# Side-chain swaps in a nanobody against putative pterin-4-alpha-carbinolamine dehydratase

The target, putative pterin-4-alpha-carbinolamine dehydratase: MAYMLLDAEAVAREVAKLDGWGLGADGVSISKSFKFASFVEAFGFMAEVALVAEKLDHHPDWSNSYSRVDVTLTTHAKKQLTDRDFRLASAMDEAAARRS

The starting nanobody, numbered sequentially rather than by an antibody scheme: QVQLVESGGGLVQAGGSLRLSCAASGRTDILLYMGWFRQAPGKERESVAAINVLGDRTHYADSVKGRFTISRDNSKNTVYLQMNSLKPEDTAVYYCAALFSGPWDDPESYAYWGQGTQVTVSS

Predicted starting complex, target first:
């Protein structure tokens, strides 16, 4: 399973393409909090994203508290950000937008 | 790392149809969307349609909804744009493009581009 490794300039460019994602202080993760109208919408979001995560073989570090989902993405095997993190982030943004 | 080759452009009369193809090669496993943009002389490049290679979701610009259909052959890394009911205002160079992250309709999000194929719709 080959990753596309991203240097710091590429990471900055990819983060700028997204809305609401922040680069972690460690420089190797991105994070976003999603808020939904209800627990059911938050759970539905997570279920939709889980299907994408499984197809990518790339899974978020996330938690759910009621109608909020907090997400951190990183590529643990490489201890950095890769294409998989940004592909999953984009899919999460689309899933959230469908529930807004 | 990803190469895109368009084909299928040409001259057609208004009301006619064309089918564009885009074959992708190289690191296609990193892609999230493949799509089509177009650029008429003197105008900015604009989004036309895109297909999500992971979830088979499709998107269309309002100006082409109901007339154009994007599809993908999962076995060949090839995306098609079926263009029906063509109008003179569809005349443009059509570009295949691919992204691994970002909004489907933002050309600045697309990292990989084909050379373009001319579509001309005569009235």
């Amino acid at each position: 399973m080959a990753y596309m490794l991203l240097d710091a300039e590429a990471v900055a460019r990819e983060v700028a393409k997204l809305d609401g994602w922040g680069l972690g202080a460690d420089g190797v993760s991105i994070s976003k909090s999603f808020k939904f109208a209800s627990f059911v919408e938050a759970f539905g979001f997570m279920a939709e994203v889980a299907l994408v995560a499984e197809k990518l073989d790339h899974h978020p570090d996330w938690s759910n508290s009621y109608s909020r989902v907090d997400v951190t993405l990183t590529t643990h095997a490489k201890k950095q950000l890769t294409d998989r993190d940004f592909r999953l982030a984009s899919a999460m943004d689309e899933a959230a937008a469908r529930r807004s | 790392q990803v190469q895109l080759v368009e084909s299928g452009g040409g001259l057609v009369q208004a009301g006619g149809s064309l089918r564009l193809s885009c074959a992708a090669s190289g690191r296609t496993d990193i892609l999230l969307y493949m799509g089509w943009f177009r650029q008429a002389p003197g105008k900015e490049r604009e989004s036309v349609a895109a297909i999500n290679v992971l979830g088979d979701r499709t998107h269309y610009a309002d100006s082409v909804k109901g007339r154009f259909t994007i599809s993908r052959d999962n076995s060949k890394n090839t995306v098609y744009l079926q263009m029906n009911s063509l109008k003179p205002e569809d005349t443009a160079v059509y570009y295949c493009a691919a992204l691994f992250s970002g909004p489907w309709d933002d050309p600045e999000s697309y990292a990989y581009w084909g050379q373009g194929t001319q579509v001309t719709v005569s009235s």

All structures and effects on binding described here come from computation, and none has been checked by experiment.

## Variant 1: Phe100→Met

Phe100→Met, in the nanobody's CDR3, is predicted to be very harmful relative to the incumbent, the best design so far, which here is the starting sequence. The phenyl ring lies against the target's Met4, Glu14, Asp83 and Arg87, whereas the methionine variant has no reliably modeled binding position. Methionine is also hydrophobic, but a flexible chain probably cannot replace a broad, rigid ring among these side chains. Phe100 stays.

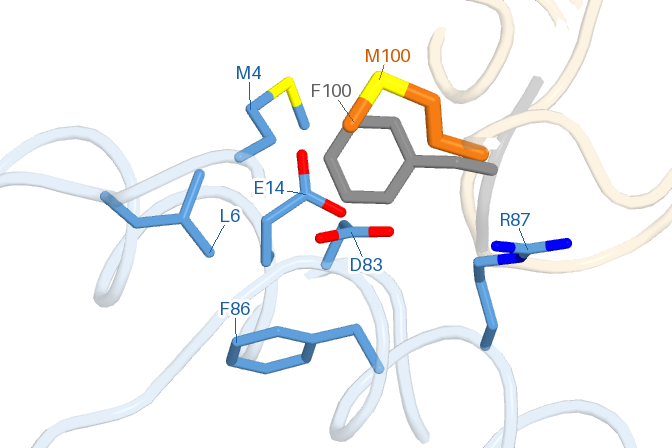
Phe100→Met laid onto the earlier design's pose, with the old side chain gray, the new one orange, and target residues including Met4, Glu14, Asp83 and Arg87 blue. In every panel, a dashed line is a polar contact in that particular model; the text goes by what most predictions agree on, which may be fewer bonds.

## Variant 2: Leu32→Tyr

In CDR1, Leu32→Tyr is predicted to be helpful. Leucine only grazes the target's Arg87 and Ser90. Tyrosine settles against Ser90, Ala91 and Glu94 on the same helix and hydrogen-bonds to Glu94. A ring with a polar tip seems well suited to a patch of small residues bordered by a carboxylate.

Elsewhere, the nanobody's Phe100 gains contact with target Phe86, while its Arg57 loses a salt bridge to target Glu48 and its Ser101 loses a hydrogen bond to target Lys17. This variant becomes the incumbent.

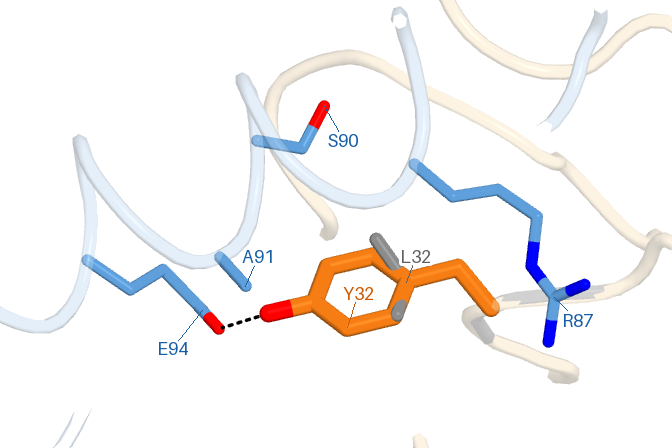
Leu32→Tyr beside target residues Arg87, Ser90, Ala91 and Glu94.

## Variant 3: Tyr112→Glu

The CDR3 swap Tyr112→Glu is predicted to be severely harmful. Tyrosine makes only glancing contact with the target's Met4, yet with glutamate the model cannot settle on a complex. So small a contact does not explain the result, though the ring may help support the nanobody's own loop. The incumbent keeps Tyr112.

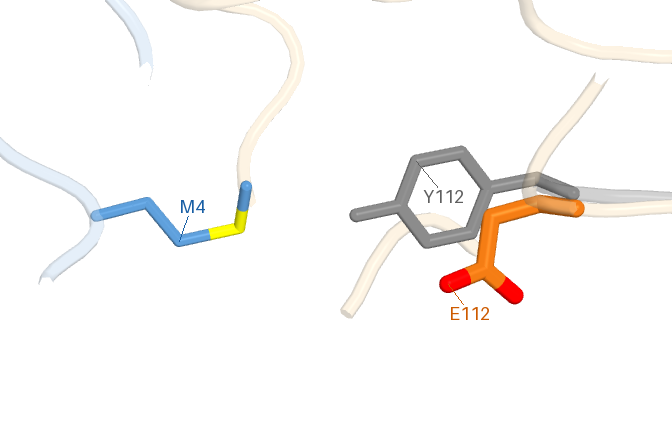
Tyr112→Glu laid onto the earlier design's pose, near target Met4.

## Variant 4: Ile30→Val

Although Ile30→Val removes just one carbon from CDR1, it is predicted to be very harmful. Isoleucine rests against the target's Met4 and Asp83, and its backbone hydrogen-bonds to Arg87. With valine, the binding arrangement becomes uncertain. Valine has the same backbone groups, so the likelier cause is a shorter side chain that fills the space less well. The swap is dropped.

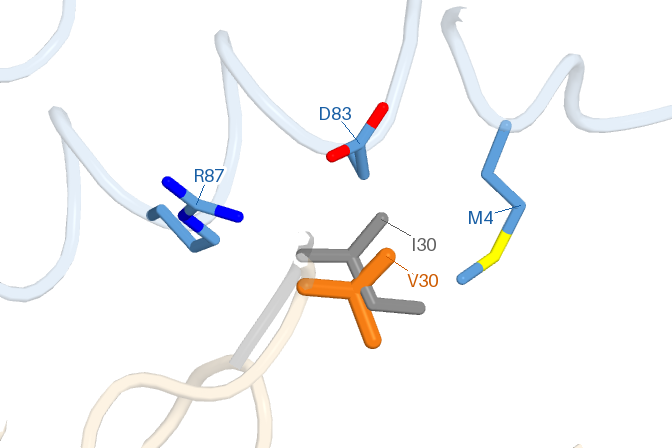
Ile30→Val with target residues Met4, Asp83 and Arg87.

## Variant 5: Arg57→Trp

A strongly harmful effect is predicted for Arg57→Trp in CDR2. Arginine lies along the target's Arg98, bringing like charges close together. Tryptophan would remove that repulsion, but the variant yields no dependable complex. The contacts leave the reason open; a bulky, rigid ring may fit poorly where a flexible chain can adjust. Arg57 is retained.

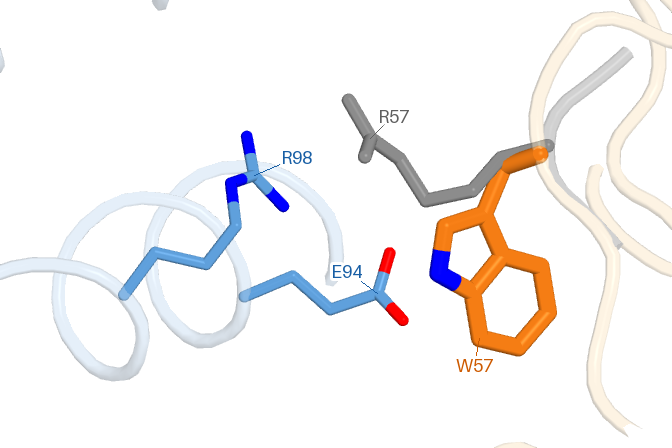
Arg57→Trp laid onto the earlier design's pose, beside target Glu94 and Arg98.

## Variant 6: Gly102→Gln

Gly102→Gln, in CDR3, is predicted to be highly harmful. The glycine backbone hydrogen-bonds to the target's Ser90, and no convincing docked arrangement emerges with glutamine. Glycine lets a loop approach a helix closely and adopt angles that other residues resist, and a side chain could interfere with either. The incumbent stands.

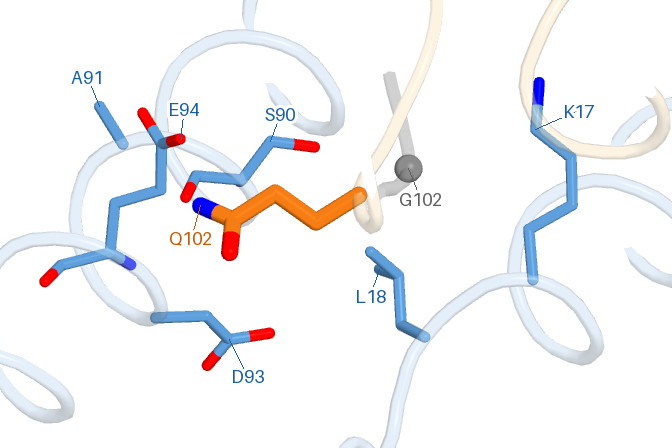
Gly102→Gln laid onto the earlier design's pose, among target residues including Lys17, Leu18, Ser90 and Glu94.

## Variant 7: Leu54→Glu

The CDR2 swap Leu54→Glu is predicted to be harmless, leaving the design about level with the incumbent. Leucine touches the target's Leu56 and makes a backbone hydrogen bond to Lys55. Glutamate merely brushes Lys55, forming no salt bridge despite its opposite charge.

The nanobody's Arg57 regains its salt bridge to target Glu48, while its Phe100 loses contact with target Arg87. These gains and losses may roughly cancel. With no clear advantage to the swap, Leu54 stays.

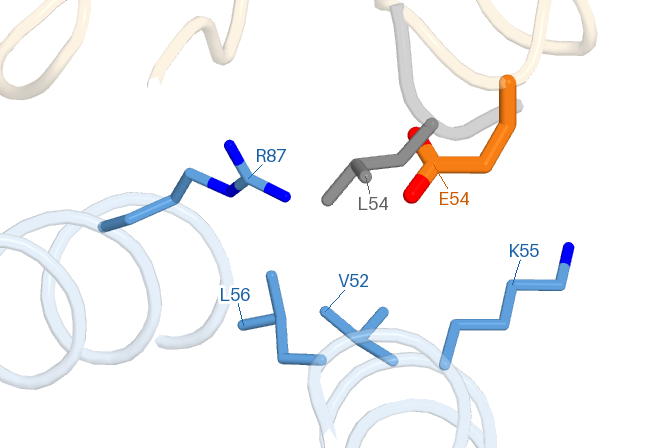
Leu54→Glu with target residues Val52, Lys55, Leu56 and Arg87.

## Variant 8: Pro103→Trp

Placing a large aromatic residue in CDR3 with Pro103→Trp is predicted to be very harmful. Proline only skims the target's Lys17, and the tryptophan variant cannot be placed on the target with confidence. That faint contact does not account for the loss, although the much larger ring could be hard to accommodate. The swap is not kept.

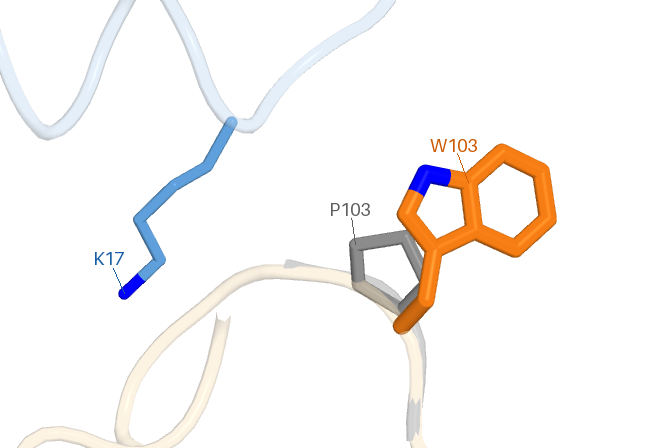
Pro103→Trp laid onto the earlier design's pose, near target Lys17.

## Variant 9: Asp29→Glu

Asp29→Glu preserves a negative charge in CDR1 but is predicted to be severely harmful. In the incumbent, the aspartate's backbone hydrogen-bonds to the target's Arg87. With glutamate, the modeled complex is unreliable. A backbone bond does not itself explain a side-chain preference, but the shorter aspartate may help hold the loop in the shape that presents it. Asp29 remains.

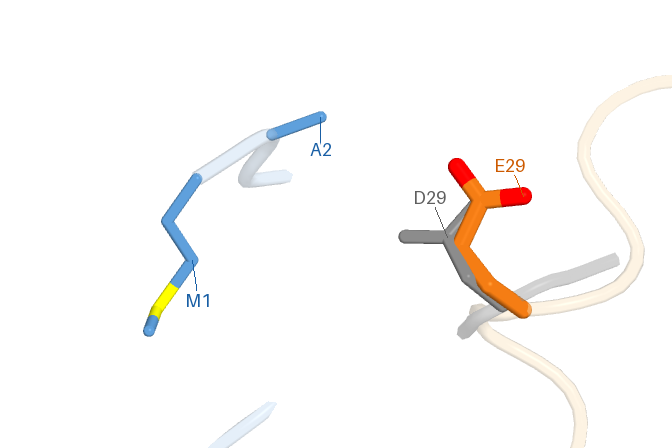
Asp29→Glu near target Met1 and Ala2.

## Variant 10: Leu31→Ala/Ser109→Arg

Together, Leu31→Ala in CDR1 and Ser109→Arg in CDR3 are predicted to be very harmful. Both original residues bond through their backbones, Leu31 to the target's Arg87 and Ser109 to its Lys17. The double variant has no well-defined binding position. Alanine might leave CDR1 less supported, or arginine might crowd or repel Lys17, but the two effects cannot be separated. Neither swap is carried forward.

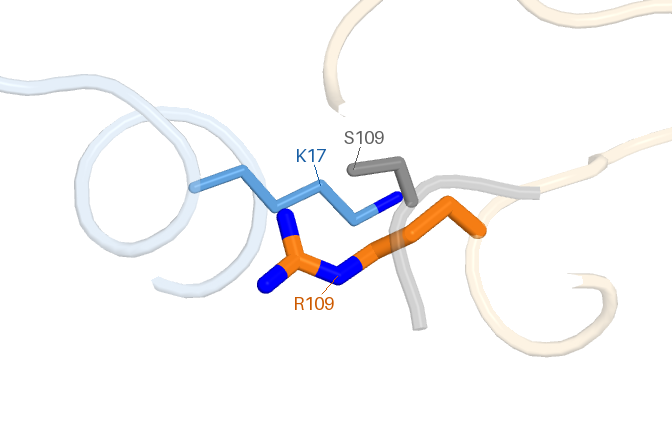
Ser109→Arg beside target Lys17.

## Variant 11: Pro103→Gln

For Pro103→Gln, the predicted effect is strongly harmful. Proline's light touch on the target's Lys17 again gives way to an uncertain complex. Glutamine is smaller and more polar than tryptophan, so aromatic bulk cannot be the whole explanation at this CDR3 position. The incumbent is unchanged.

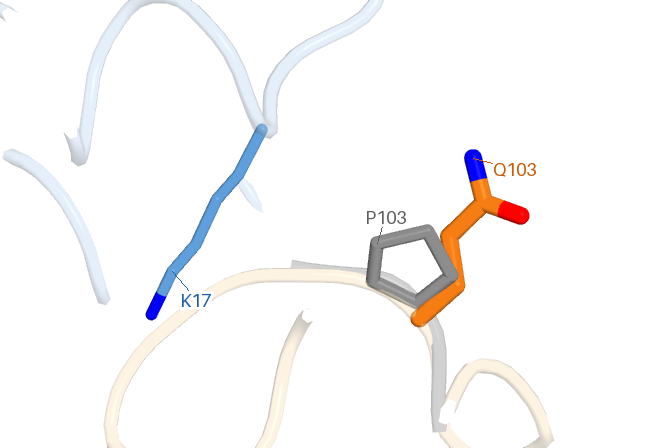
Pro103→Gln near target Lys17.

## Variant 12: Pro103→Glu

Pro103→Glu is predicted to be very harmful as well. A carboxylate could in principle pair with the target's Lys17, which proline just reaches, but the model finds no trustworthy complex. A nearby opposite charge does not guarantee a salt bridge, and the contacts do not reveal what is lost here. The swap is set aside.

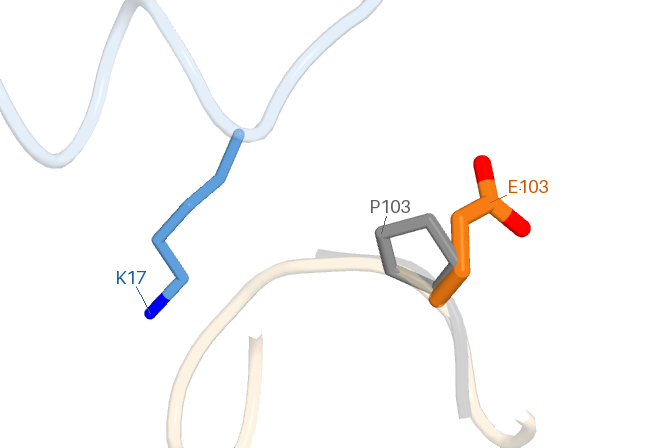
Pro103→Glu near target Lys17.

## Variant 13: Gly102→Ala

Gly102→Ala adds only a methyl group to CDR3, and it is predicted to be highly harmful. The incumbent's backbone hydrogen bond to target Ser90 is replaced by an unresolved binding arrangement. Since alanine and glutamine both fare badly, this position probably needs glycine's lack of a side chain or its backbone freedom. Gly102 stays.

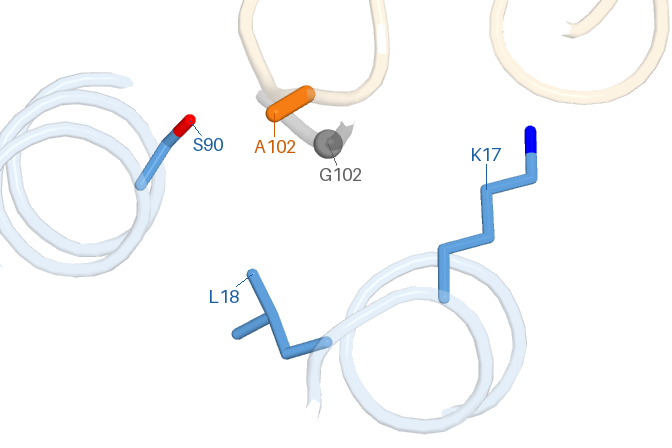
Gly102→Ala with target residues Lys17, Leu18 and Ser90.

## Variant 14: Arg27→Ser/Tyr32→Asn

The CDR1 pair Arg27→Ser/Tyr32→Asn is predicted to be severely harmful. Arg27 hydrogen-bonds to the backbone of the target's Ala2, while Tyr32 covers Ser90, Ala91 and Glu94 and bonds to the last of these. With both replaced, no credible complex emerges. The shorter side chains may fail to reach those partners, though neither swap can be blamed individually. Both are discarded.

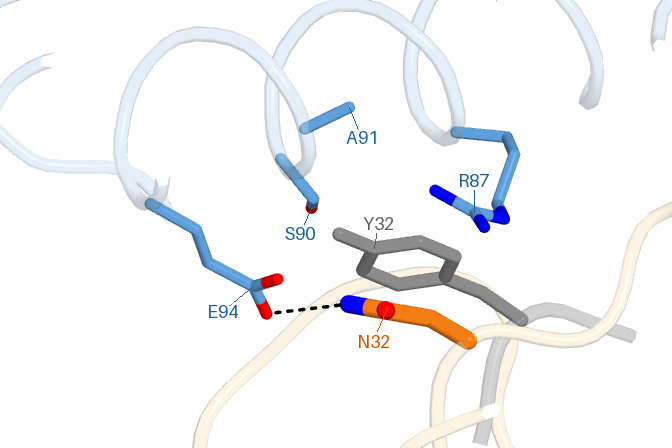
Tyr32→Asn with target residues Arg87, Ser90, Ala91 and Glu94.

## Variant 15: Gly55→Val

In CDR2, Gly55→Val is predicted to be very helpful. Glycine hardly meets the target's Lys55, whereas valine sits against it. Lysine has a long hydrocarbon stem beneath its charged tip, which plausibly makes a good surface for a compact hydrophobic group.

The nanobody's Tyr32 also gains a hydrogen bond to the backbone of target Ala91, suggesting a better fit beyond the swapped residue. This variant, carrying Tyr32 and Val55, is the new incumbent.

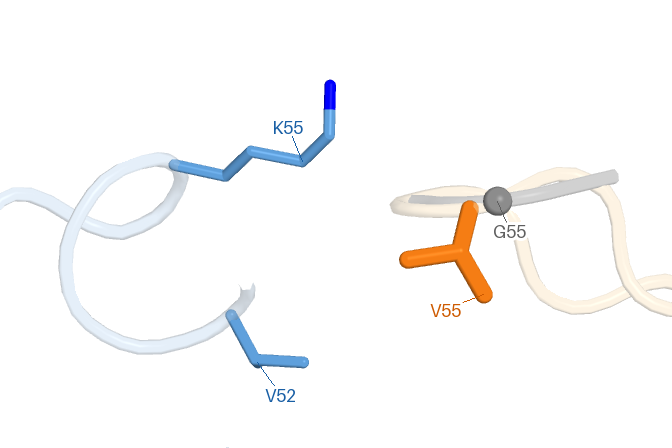
Gly55→Val beside target Val52 and Lys55.

## Variant 16: Phe100→Arg

The prediction for Phe100→Arg in CDR3 is very harmful. Phenylalanine now nestles among the target's Met4, Glu14, Asp83, Phe86 and Arg87, and arginine leaves the complex poorly defined. Although acidic partners are close by, the results with methionine and arginine both suggest that the site favors the ring's shape and nonpolar face. Phe100 is kept.

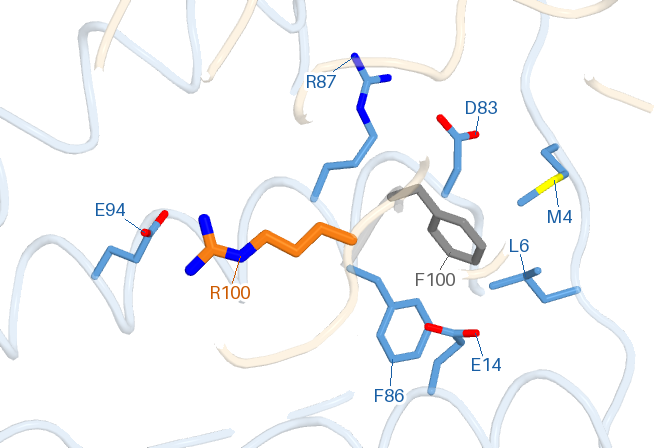
Phe100→Arg laid onto the earlier design's pose, among target residues including Met4, Glu14, Asp83, Phe86 and Arg87.

## Variant 17: Pro103→Arg/Ala111→Asp

Pro103→Arg/Ala111→Asp, both in CDR3, is predicted to be helpful. Arg103 gives up proline's faint contact with the target's Lys17 and has no persistent target partner. Ala111 had none either, but Asp111 forms a salt bridge with Lys17, while also approaching the like-charged target Glu14. The nanobody's Ser101 loses its backbone hydrogen bond to Lys17.

The salt bridge is a plausible source of the gain, but neither swap is tested alone, so neither can take the credit. Proline is evidently replaceable in this setting, and the contacts do not explain why this pair fares better than the earlier swaps at position 103. Both swaps are carried forward.

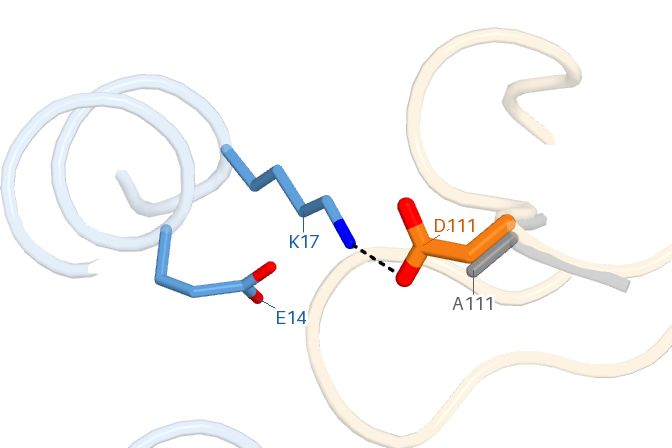
Ala111→Asp with target Glu14 and Lys17.

## The resulting design and the target's preferences

The best design overall carries Leu32→Tyr/Gly55→Val/Pro103→Arg/Ala111→Asp. Its interface is confidently modeled, and it is predicted to bind much better than the starting nanobody.

Its sequence: QVQLVESGGGLVQAGGSLRLSCAASGRTDILYYMGWFRQAPGKERESVAAINVLVDRTHYADSVKGRFTISRDNSKNTVYLQMNSLKPEDTAVYYCAALFSGRWDDPESYDYWGQGTQVTVSS

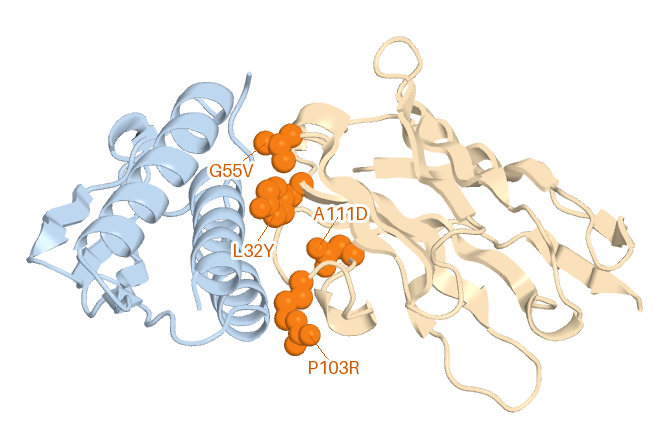
The whole final complex, with the target pale blue, the nanobody pale orange, and side chains that differ from the start as orange spheres.

The predictions favor a close fit along the target helix running from Asp83 to Glu94. The nanobody's Phe100 and Ile30 supply an aromatic ring and a branched hydrophobic chain where that helix meets target Met4. Its Tyr32 and Tyr33 offer rings that hydrogen-bond to target Glu94. Backbone bonds run from nanobody residues 29 to 31 to target Arg87, and from Gly102 to target Ser90, so loop shape probably matters as much as side-chain chemistry.

Around this core, the predictions favor a compact hydrophobic residue at nanobody position 55, against target Lys55. Aspartate at 111, paired with target Lys17, is favored in combination with Arg103. Position 54 is more tolerant, accepting leucine or glutamate.

They argue against adding a side chain at nanobody position 102, replacing the ring at 100 with a flexible chain, shortening Ile30 or lengthening Asp29. Tryptophan at 57, glutamate at 112, and a lone swap to tryptophan, glutamine or glutamate at 103 are also disfavored, so a residue with little contact with this target is not necessarily free to change.